Designing a small binder for a Rhizobium orotate phosphoribosyltransferase

A protein surface that mixes oily side chains with charged ones poses an awkward chemical problem. A binder gains by shielding the oily parts from water, but pays for any polar group it buries without a partner. Here that surface belongs to orotate phosphoribosyltransferase from Rhizobium, and the binder is a helical miniprotein of 63 residues.

The target sequence: MAELIPAETEILAGLELGGIPLVTAISLEIGLPAAFVRKEAKTYGTCRAIEGQNVSGRRVTFIEDVITTGGAVKDAYHLALGEHAHILAVVCAIWRGDGAPTIQGLPELSVLPVYTKADLENAR

The starting binder: MSEEERRRYVANLSELSREDARRAIEAARRFYGKDELREILRVAREEGAPAYIIELLEEEIAQ

Here is the predicted structure of the unmutated complex.
Amino acid sequence: MAELIPAETEILAGLELGGIPLVTAISLEIGLPAAFVRKEAKTYGTCRAIEGQNVSGRRVTFIEDVITTGGAVKDAYHLALGEHAHILAVVCAIWRGDGAPTIQGLPELSVLPVYTKADLENAR
Amino acid sequence: MSEEERRRYVANLSELSREDARRAIEAARRFYGKDELREILRVAREEGAPAYIIELLEEEIAQ
Repeated sequence: MAELIPAETEILAGLELGGIPLVTAISLEIGLPAAFVRKEAKTYGTCRAIEGQNVSGRRVTFIEDVITTGGAVKDAYHLALGEHAHILAVVCAIWRGDGAPTIQGLPELSVLPVYTKADLENAR
Repeated sequence: MSEEERRRYVANLSELSREDARRAIEAARRFYGKDELREILRVAREEGAPAYIIELLEEEIAQ
């Protein structure tokens, strides 16, 4: 998974709860700082939707566990843009969507899966 | 937070070394709170997570 991360990446951003273990492990492995993106802008006492790092002006790569529809990725993309981040790609463990890895409504964002649905079926 | 998201978190957590898992659990507590961490612990027990994962979750909740 770490090998798929664009070389220009300055910050790794884990998406939601399921992304936290992944982004944590990769951050410790390759030495890049980790940020964390939540669906809700505020749940208890904090006002930030992106925590852990200041992403303004930085090149960010999203880390996700499983992508099916990409709704969470699209939401995180718009939150990160609101913080003036430059989002390079989303790297995920598993793409479960139909067809080529892409986010509906967000074709400009590169999706870089370790495994697709077809890969998992072939490995059986 | 859905039960499916909790199960994925526990599954991913269980792949990590003790040190990496500790860091991931600290992050989850910080960003989602102890109540969510208690739900994660419940799911970890239900899913049969490794003993060190249960220990780390209990330790973080106790702080």

All structures and changes in binding described here come from computer prediction, with no laboratory measurement. Each candidate is made from, and compared with, the best design so far, called the parent sequence. The first parent has no reliably predicted position on the target.

What does Asp20Asn, in the binder's second helix, do to the predicted strength of the complex? Asp20 has no contacts we can trust yet.

Prediction: nothing notable. The binder still finds no convincing position, so removing the negative charge appears insufficient. The parent stays.

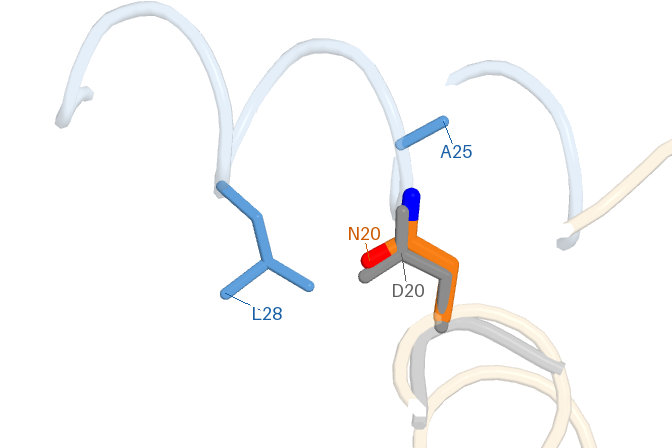
Asp20Asn near the target's Ala25 and Leu28, with the old side chain gray, the new one orange and target residues blue. These views use one predicted model apiece and draw its polar contacts as dashes; the text counts only contacts that most of the models share.

Is Asp20Ser, at the same position, likely to improve, impair or maintain binding?

Prediction: likely maintains it. A smaller polar side chain leaves the docking just as uncertain, and the parent stays.

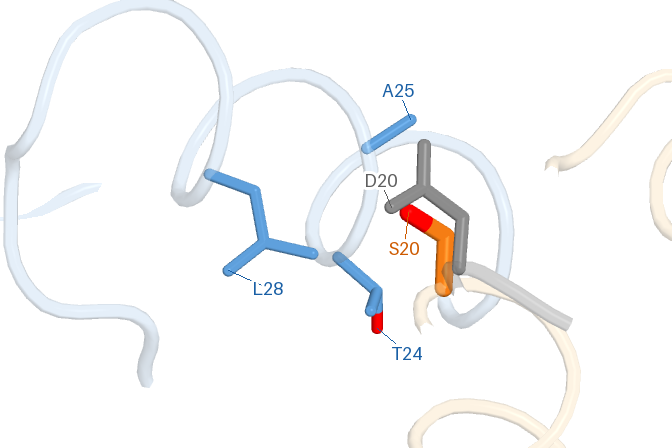
Asp20Ser near the target's Thr24, Ala25 and Leu28.

Is Asp20Lys/Phe31Ala predicted to bind worse than the parent sequence? Both positions are in the second helix, and neither has known contacts.

Prediction: no, far better, and it becomes the parent. The binder now settles into place, with Lys20 against the target's Ala25 and Leu28, and Ala31 against the target's Arg38. Lysine's long hydrocarbon stem may cover nonpolar surface that the shorter side chains cannot, though this candidate alone does not separate the two substitutions.

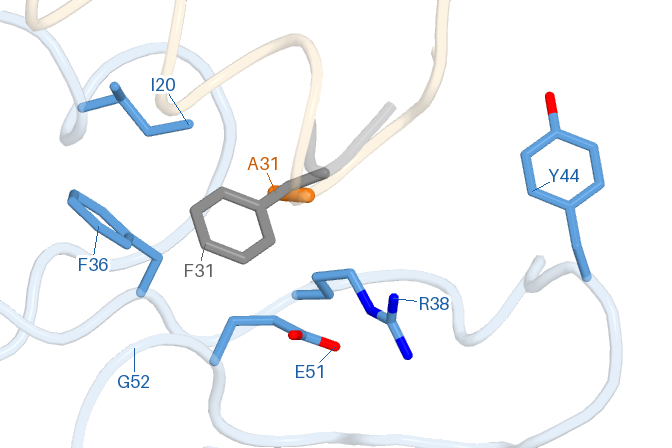
Phe31Ala near the target's Ile20, Phe36, Arg38 and Glu51.

What is the net predicted effect on binding of Lys34Met? Lys34, in the third helix, makes no lasting contact with the target.

Prediction: no net effect, so the parent stays. Methionine does not engage the target either. A hydrogen bond appears between the binder's Tyr32 and the backbone of the target's Leu17, without evident benefit.

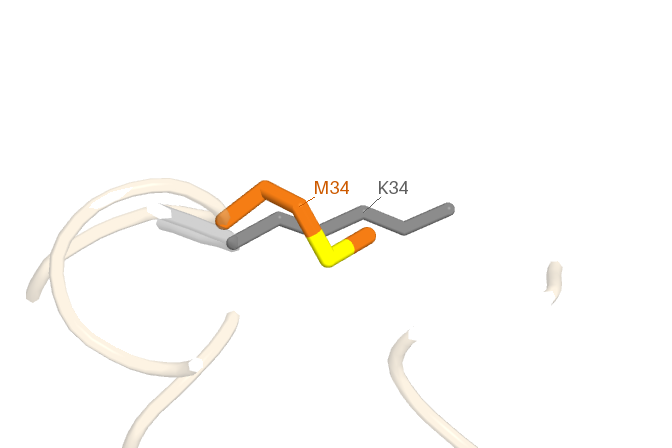
Lys34Met, with no target residue close enough to draw.

How does Arg23Glu/Ala27Arg change the predicted strength of the complex? In the second helix, Arg23 rests on the target's Leu28 and Ala27 on its Phe36.

Prediction: it weakens it, and the parent stays. Both contacts survive, both new residues touch the target's Thr24, and Arg27 hydrogen bonds to it. The extra contacts do not explain the loss; perhaps a bulky charged residue fits poorly beside the aromatic ring, or the charge reversal at 23 is costly.

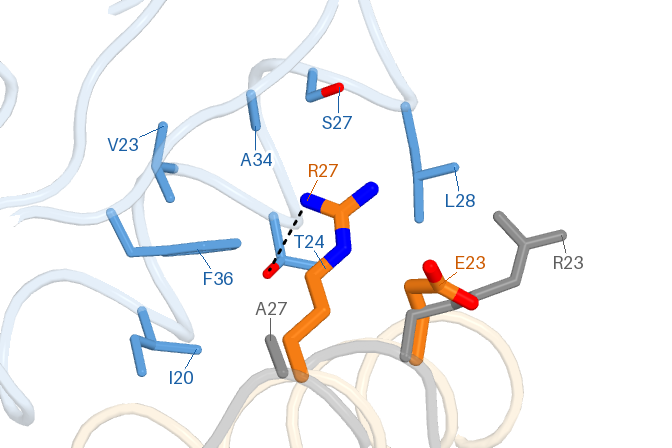
Arg23Glu/Ala27Arg near the target's Thr24, Leu28 and Phe36.

Should we expect Tyr9Ala to improve, impair or maintain binding? Tyr9, in the first helix, lies across the target's Leu17, Ile20 and Pro21.

Prediction: likely impairs it, so the parent stays. Alanine reaches only Leu17, and a new contact from the binder's Glu36 to that leucine does not compensate. This hydrophobic patch seems to need a broad side chain over it.

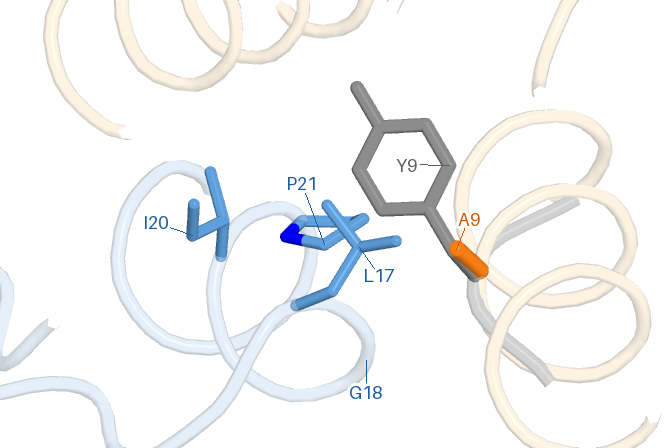
Tyr9Ala near the target's Leu17, Gly18, Ile20 and Pro21.

Is Lys34Arg, which again replaces the lysine with no lasting target contact, modelled as a worse binder than the parent?

Prediction: no, they are comparable, and the parent stays. Arginine also remains clear of the target, which probably explains why this position is so indifferent.

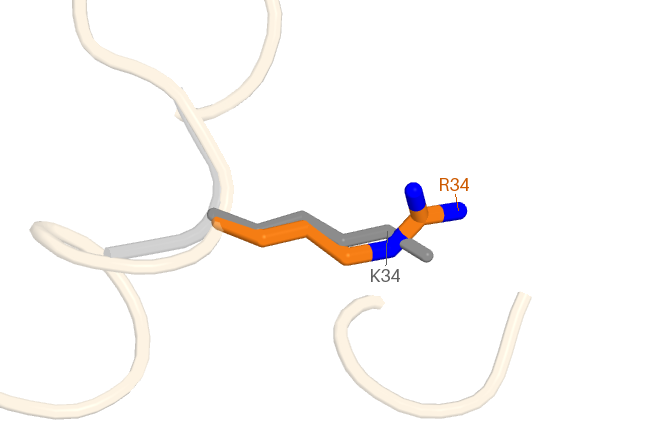
Lys34Arg, with no target residue within drawing range.

What net effect on binding is expected from Lys20Asp/Ala31His? Lys20 lies on the target's Ala25 and Leu28, and Ala31 touches its Arg38.

Prediction: a large net loss, and the parent stays. The binder no longer docks reliably. Returning a short acidic side chain to a nonpolar patch is a plausible cause, but the histidine may contribute.

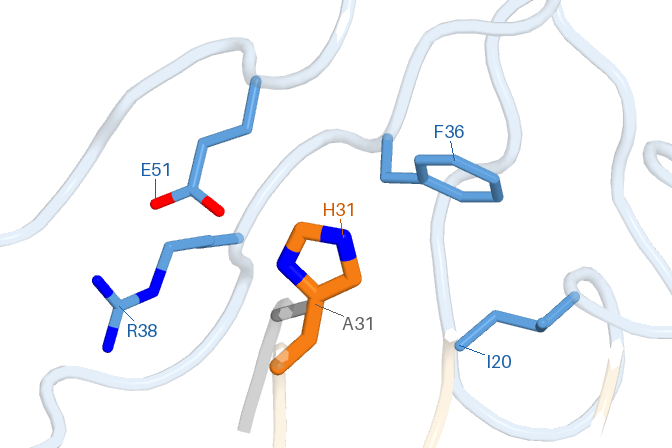
Ala31His near the target's Ile20, Phe36, Arg38 and Glu51.

What does Tyr9Phe/Asn12Gln do to the modelled strength of the complex? Tyr9 covers the target's Leu17, Ile20 and Pro21. Asn12, a turn along the same helix, hydrogen bonds to the target's Asp65 and Gly18 backbone while touching its Pro21 and Leu22.

Prediction: it weakens it, so the parent stays. Phe9 covers the same patch, and the binder's Tyr32 gains a hydrogen bond to the target's Leu17 backbone. Gln12 keeps the hydrogen bonds but trades contact with Leu22 for Gly18. The longer amide may fit less comfortably, though the contacts give no clear explanation.

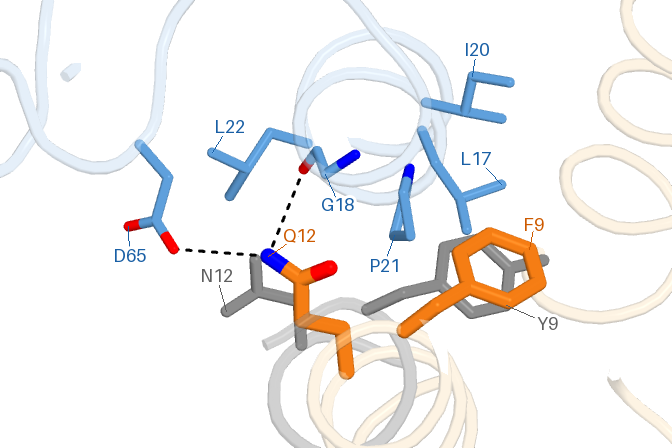
Tyr9Phe/Asn12Gln near the target's Leu17, Gly18, Pro21, Leu22 and Asp65.

Is Arg8Gln likely to improve, impair or maintain binding? Arg8, in the first helix, forms a salt bridge with the target's Asp65.

Prediction: likely maintains it, and the parent stays. Glutamine rests against Asp65 and hydrogen bonds to it, suggesting that a neutral donor can stand in for the positive charge.

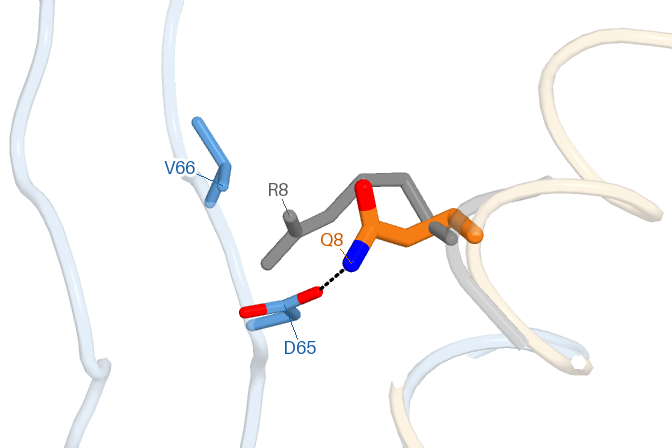
Arg8Gln near the target's Asp65 and Val66.

Is Lys20Arg/Ala28Glu predicted to bind worse than the parent? Lys20 contacts the target's Ala25 and Leu28, while the binder's Ala28, also in the second helix, just grazes the target's Leu17 and Ile20.

Prediction: yes, far worse, so the parent stays. No dependable complex emerges. Glutamate may push a charge into a tight hydrophobic space, although arginine could also be a poor replacement for lysine.

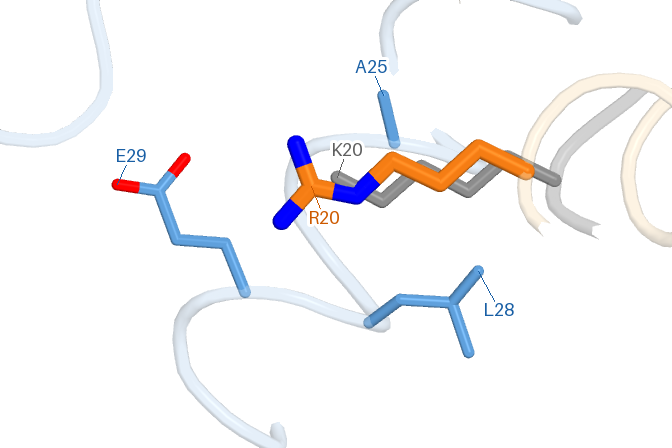
Lys20Arg near the target's Ala25, Leu28 and Glu29.

What is the net computed effect on binding of Glu5Phe/Arg23Ile? Glu5, in the first helix, forms a salt bridge with the target's Lys39 but sits close to the like charge of its Glu16. Arg23 leans on the target's Leu28.

Prediction: a large net loss, and the parent stays. The binder loses its defined position. Both substitutions replace a charged residue with a hydrophobic one, which may suit the wet rim of an interface poorly, but their effects cannot be separated.

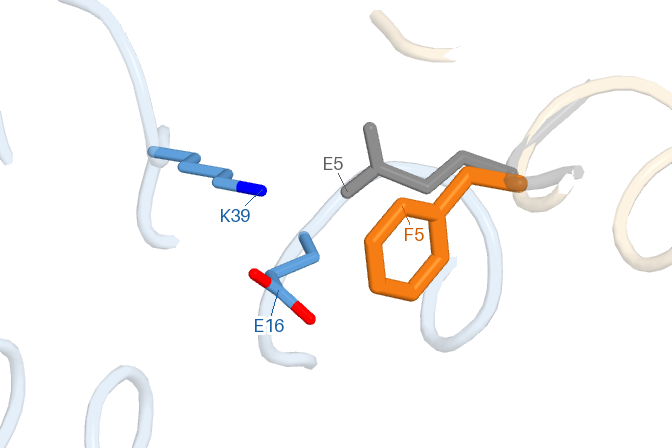
Glu5Phe, overlaid on the parent's pose, near the target's Glu16 and Lys39.

What does Met1Ser/Tyr9Phe do to the predicted strength of the complex? Met1, at the binder's tip, touches the target's Leu17, and Tyr9 spans its Leu17, Ile20 and Pro21.

Prediction: it strengthens it, and this becomes the parent. Ser1 makes no lasting contact, while Phe9 keeps the patch covered. The binder's Glu5 gives up its salt bridge to the target's Lys39, instead touching Glu16 and hydrogen bonding to the Gly18 backbone. The binder's Arg8 adds a salt bridge to the target's Glu64. The first helix may be seated better, but neither substitution can take sole credit, and Phe9 also appeared in a weaker candidate.

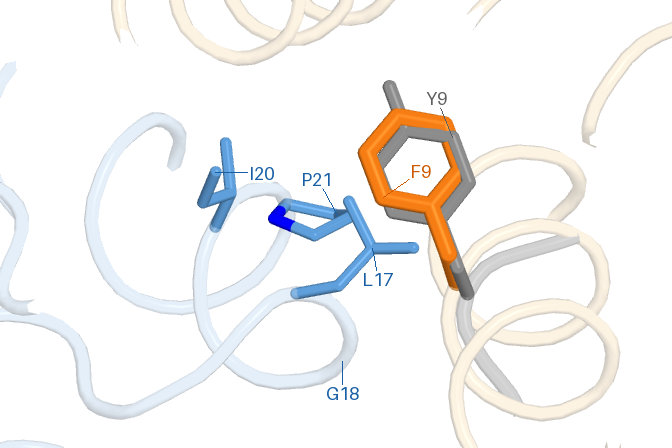
Tyr9Phe near the target's Leu17, Gly18, Ile20 and Pro21.

Would Leu13Met be expected to improve, impair or maintain binding? Leu13, in the first helix, rests on the target's Pro21.

Prediction: likely maintains it, so the parent stays. Methionine makes the same contact, and either hydrophobic side chain seems adequate against the proline ring.

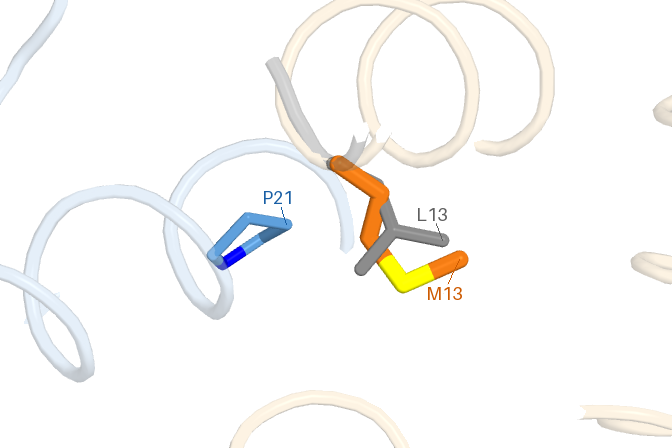
Leu13Met beside the target's Pro21.

Is Arg8Ile/Tyr32Leu modelled as a worse binder than the parent? Arg8 pairs with the target's Glu64 and Asp65. Tyr32, in the second helix, lies against the target's Leu17, Ile20 and Arg38 and hydrogen bonds to the Leu17 backbone.

Prediction: yes, far worse, and the parent stays. Ile8 meets the target's Gly18 but cannot pair with the acids, and Leu32 only brushes Leu17 and Ile20. The binder's Glu5 also replaces its Glu36 against that leucine. Lost polar partners and thinner packing probably both matter.

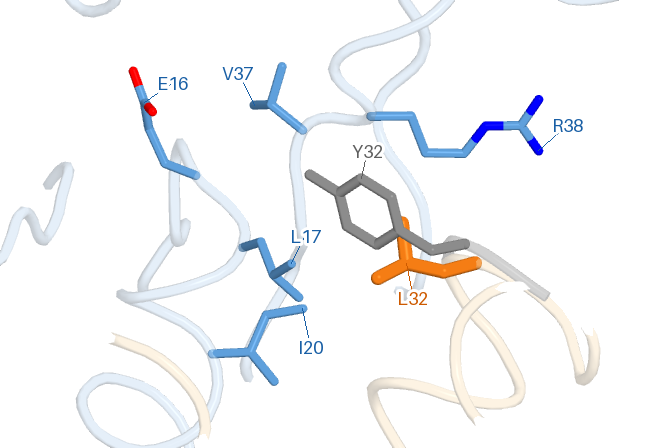
Tyr32Leu near the target's Leu17, Ile20 and Arg38.

What is the net predicted effect of Arg8Phe/Tyr32Phe, which replaces the same acid-pairing arginine and hydrogen-bonding tyrosine?

Prediction: a net loss in binding, so the parent stays. Phe8 scarcely reaches the target's Gly18. Phe32 preserves the tyrosine's packing but has no hydroxyl for the hydrogen bond. The loss is milder than with Arg8Ile/Tyr32Leu, which hints that a ring at 32 helps, though position 8 differs too.

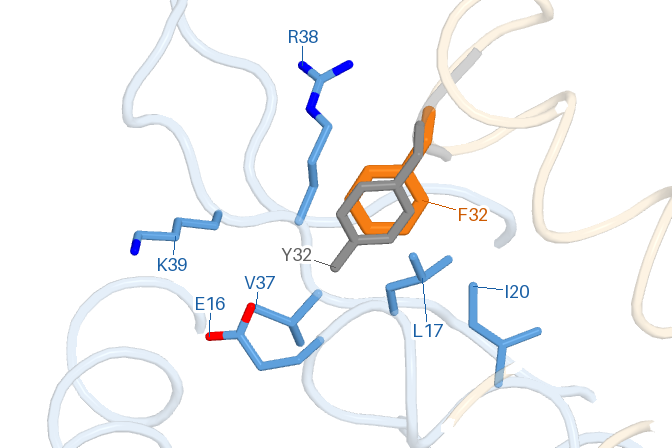
Tyr32Phe near the target's Leu17, Ile20, Arg38 and Lys39.

How does Ala31Phe change the computed strength of the complex? Ala31 currently hydrogen bonds through its backbone to the target's Arg38.

Prediction: it strengthens it, and this becomes the parent. The hydrogen bond remains, and the ring reaches the target's Phe36, Glu51 and Gly52, probably covering surface that alanine leaves open. The binder's Leu16 also gains contact with the target's Ala25. Since this restores the starting residue, the earlier gain from Asp20Lys/Phe31Ala most likely came from the lysine.

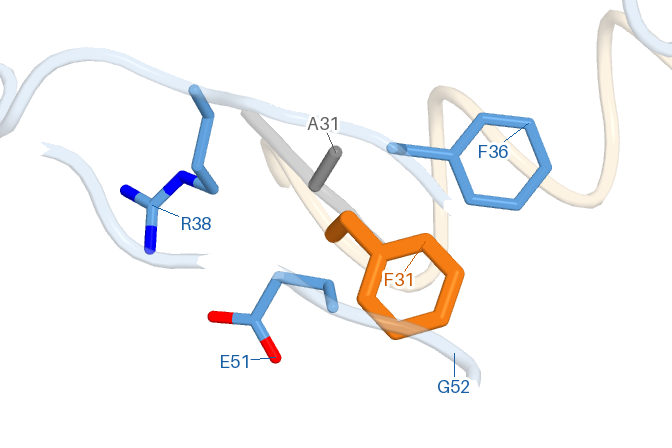
Ala31Phe near the target's Phe36, Arg38, Glu51 and Gly52.

Is Leu16Gln likely to improve, impair or maintain binding? Leu16, in the loop between the first two helices, sits on the target's Pro21 and Ala25.

Prediction: likely impairs it severely, and the parent stays. This substitution alone leaves the binder without a reliable position, presumably because a polar amide is a poor cover for those nonpolar residues.

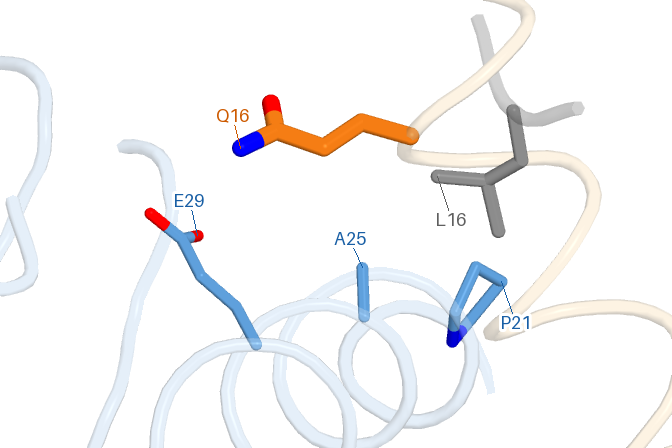
Leu16Gln, overlaid on the parent's pose, near the target's Pro21, Ala25 and Glu29.

The best design overall is therefore the Ala31Phe candidate, which differs from the start by Met1Ser/Tyr9Phe/Asp20Lys. It has a confidently modelled interface and is predicted to bind far better than the starting binder.

Its sequence: SSEEERRRFVANLSELSREKARRAIEAARRFYGKDELREILRVAREEGAPAYIIELLEEEIAQ

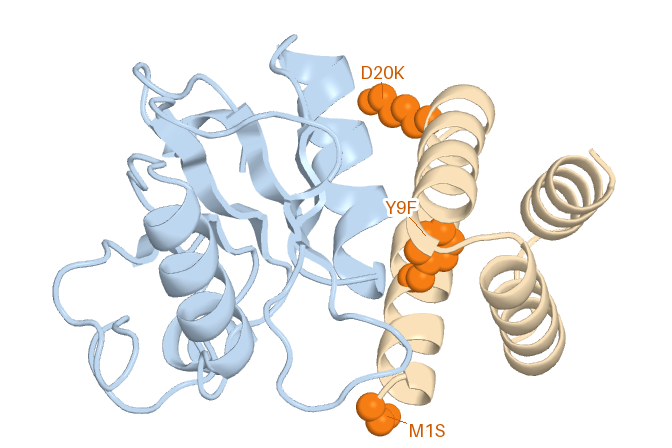
The whole final complex, with the target pale blue, the binder pale orange and side chains that differ from the start as orange spheres.

The predictions favor a binder that covers the target's hydrophobic helical surface from Leu17 to Leu28. That means an aromatic ring at binder position 9, leucine or methionine at 13, leucine at 16 and lysine at 20. They also favor phenylalanine at 31, reaching toward the target's Phe36, and tyrosine at 32, combining packing with a backbone hydrogen bond. On the polar side, they favor arginine or glutamine at 8 and asparagine at 12, facing the target's Asp65. Position 34 appears tolerant.

The clearest things to avoid, in these predictions, are shrinking the side chains at 9 or 31 to alanine, putting glutamine at 16, and relying on a short polar residue at 20. Evidence from paired substitutions also argues, less firmly, against large charged residues in place of the binder's alanines at 27 and 28, and against hydrophobic replacements at 5, 8 and 23.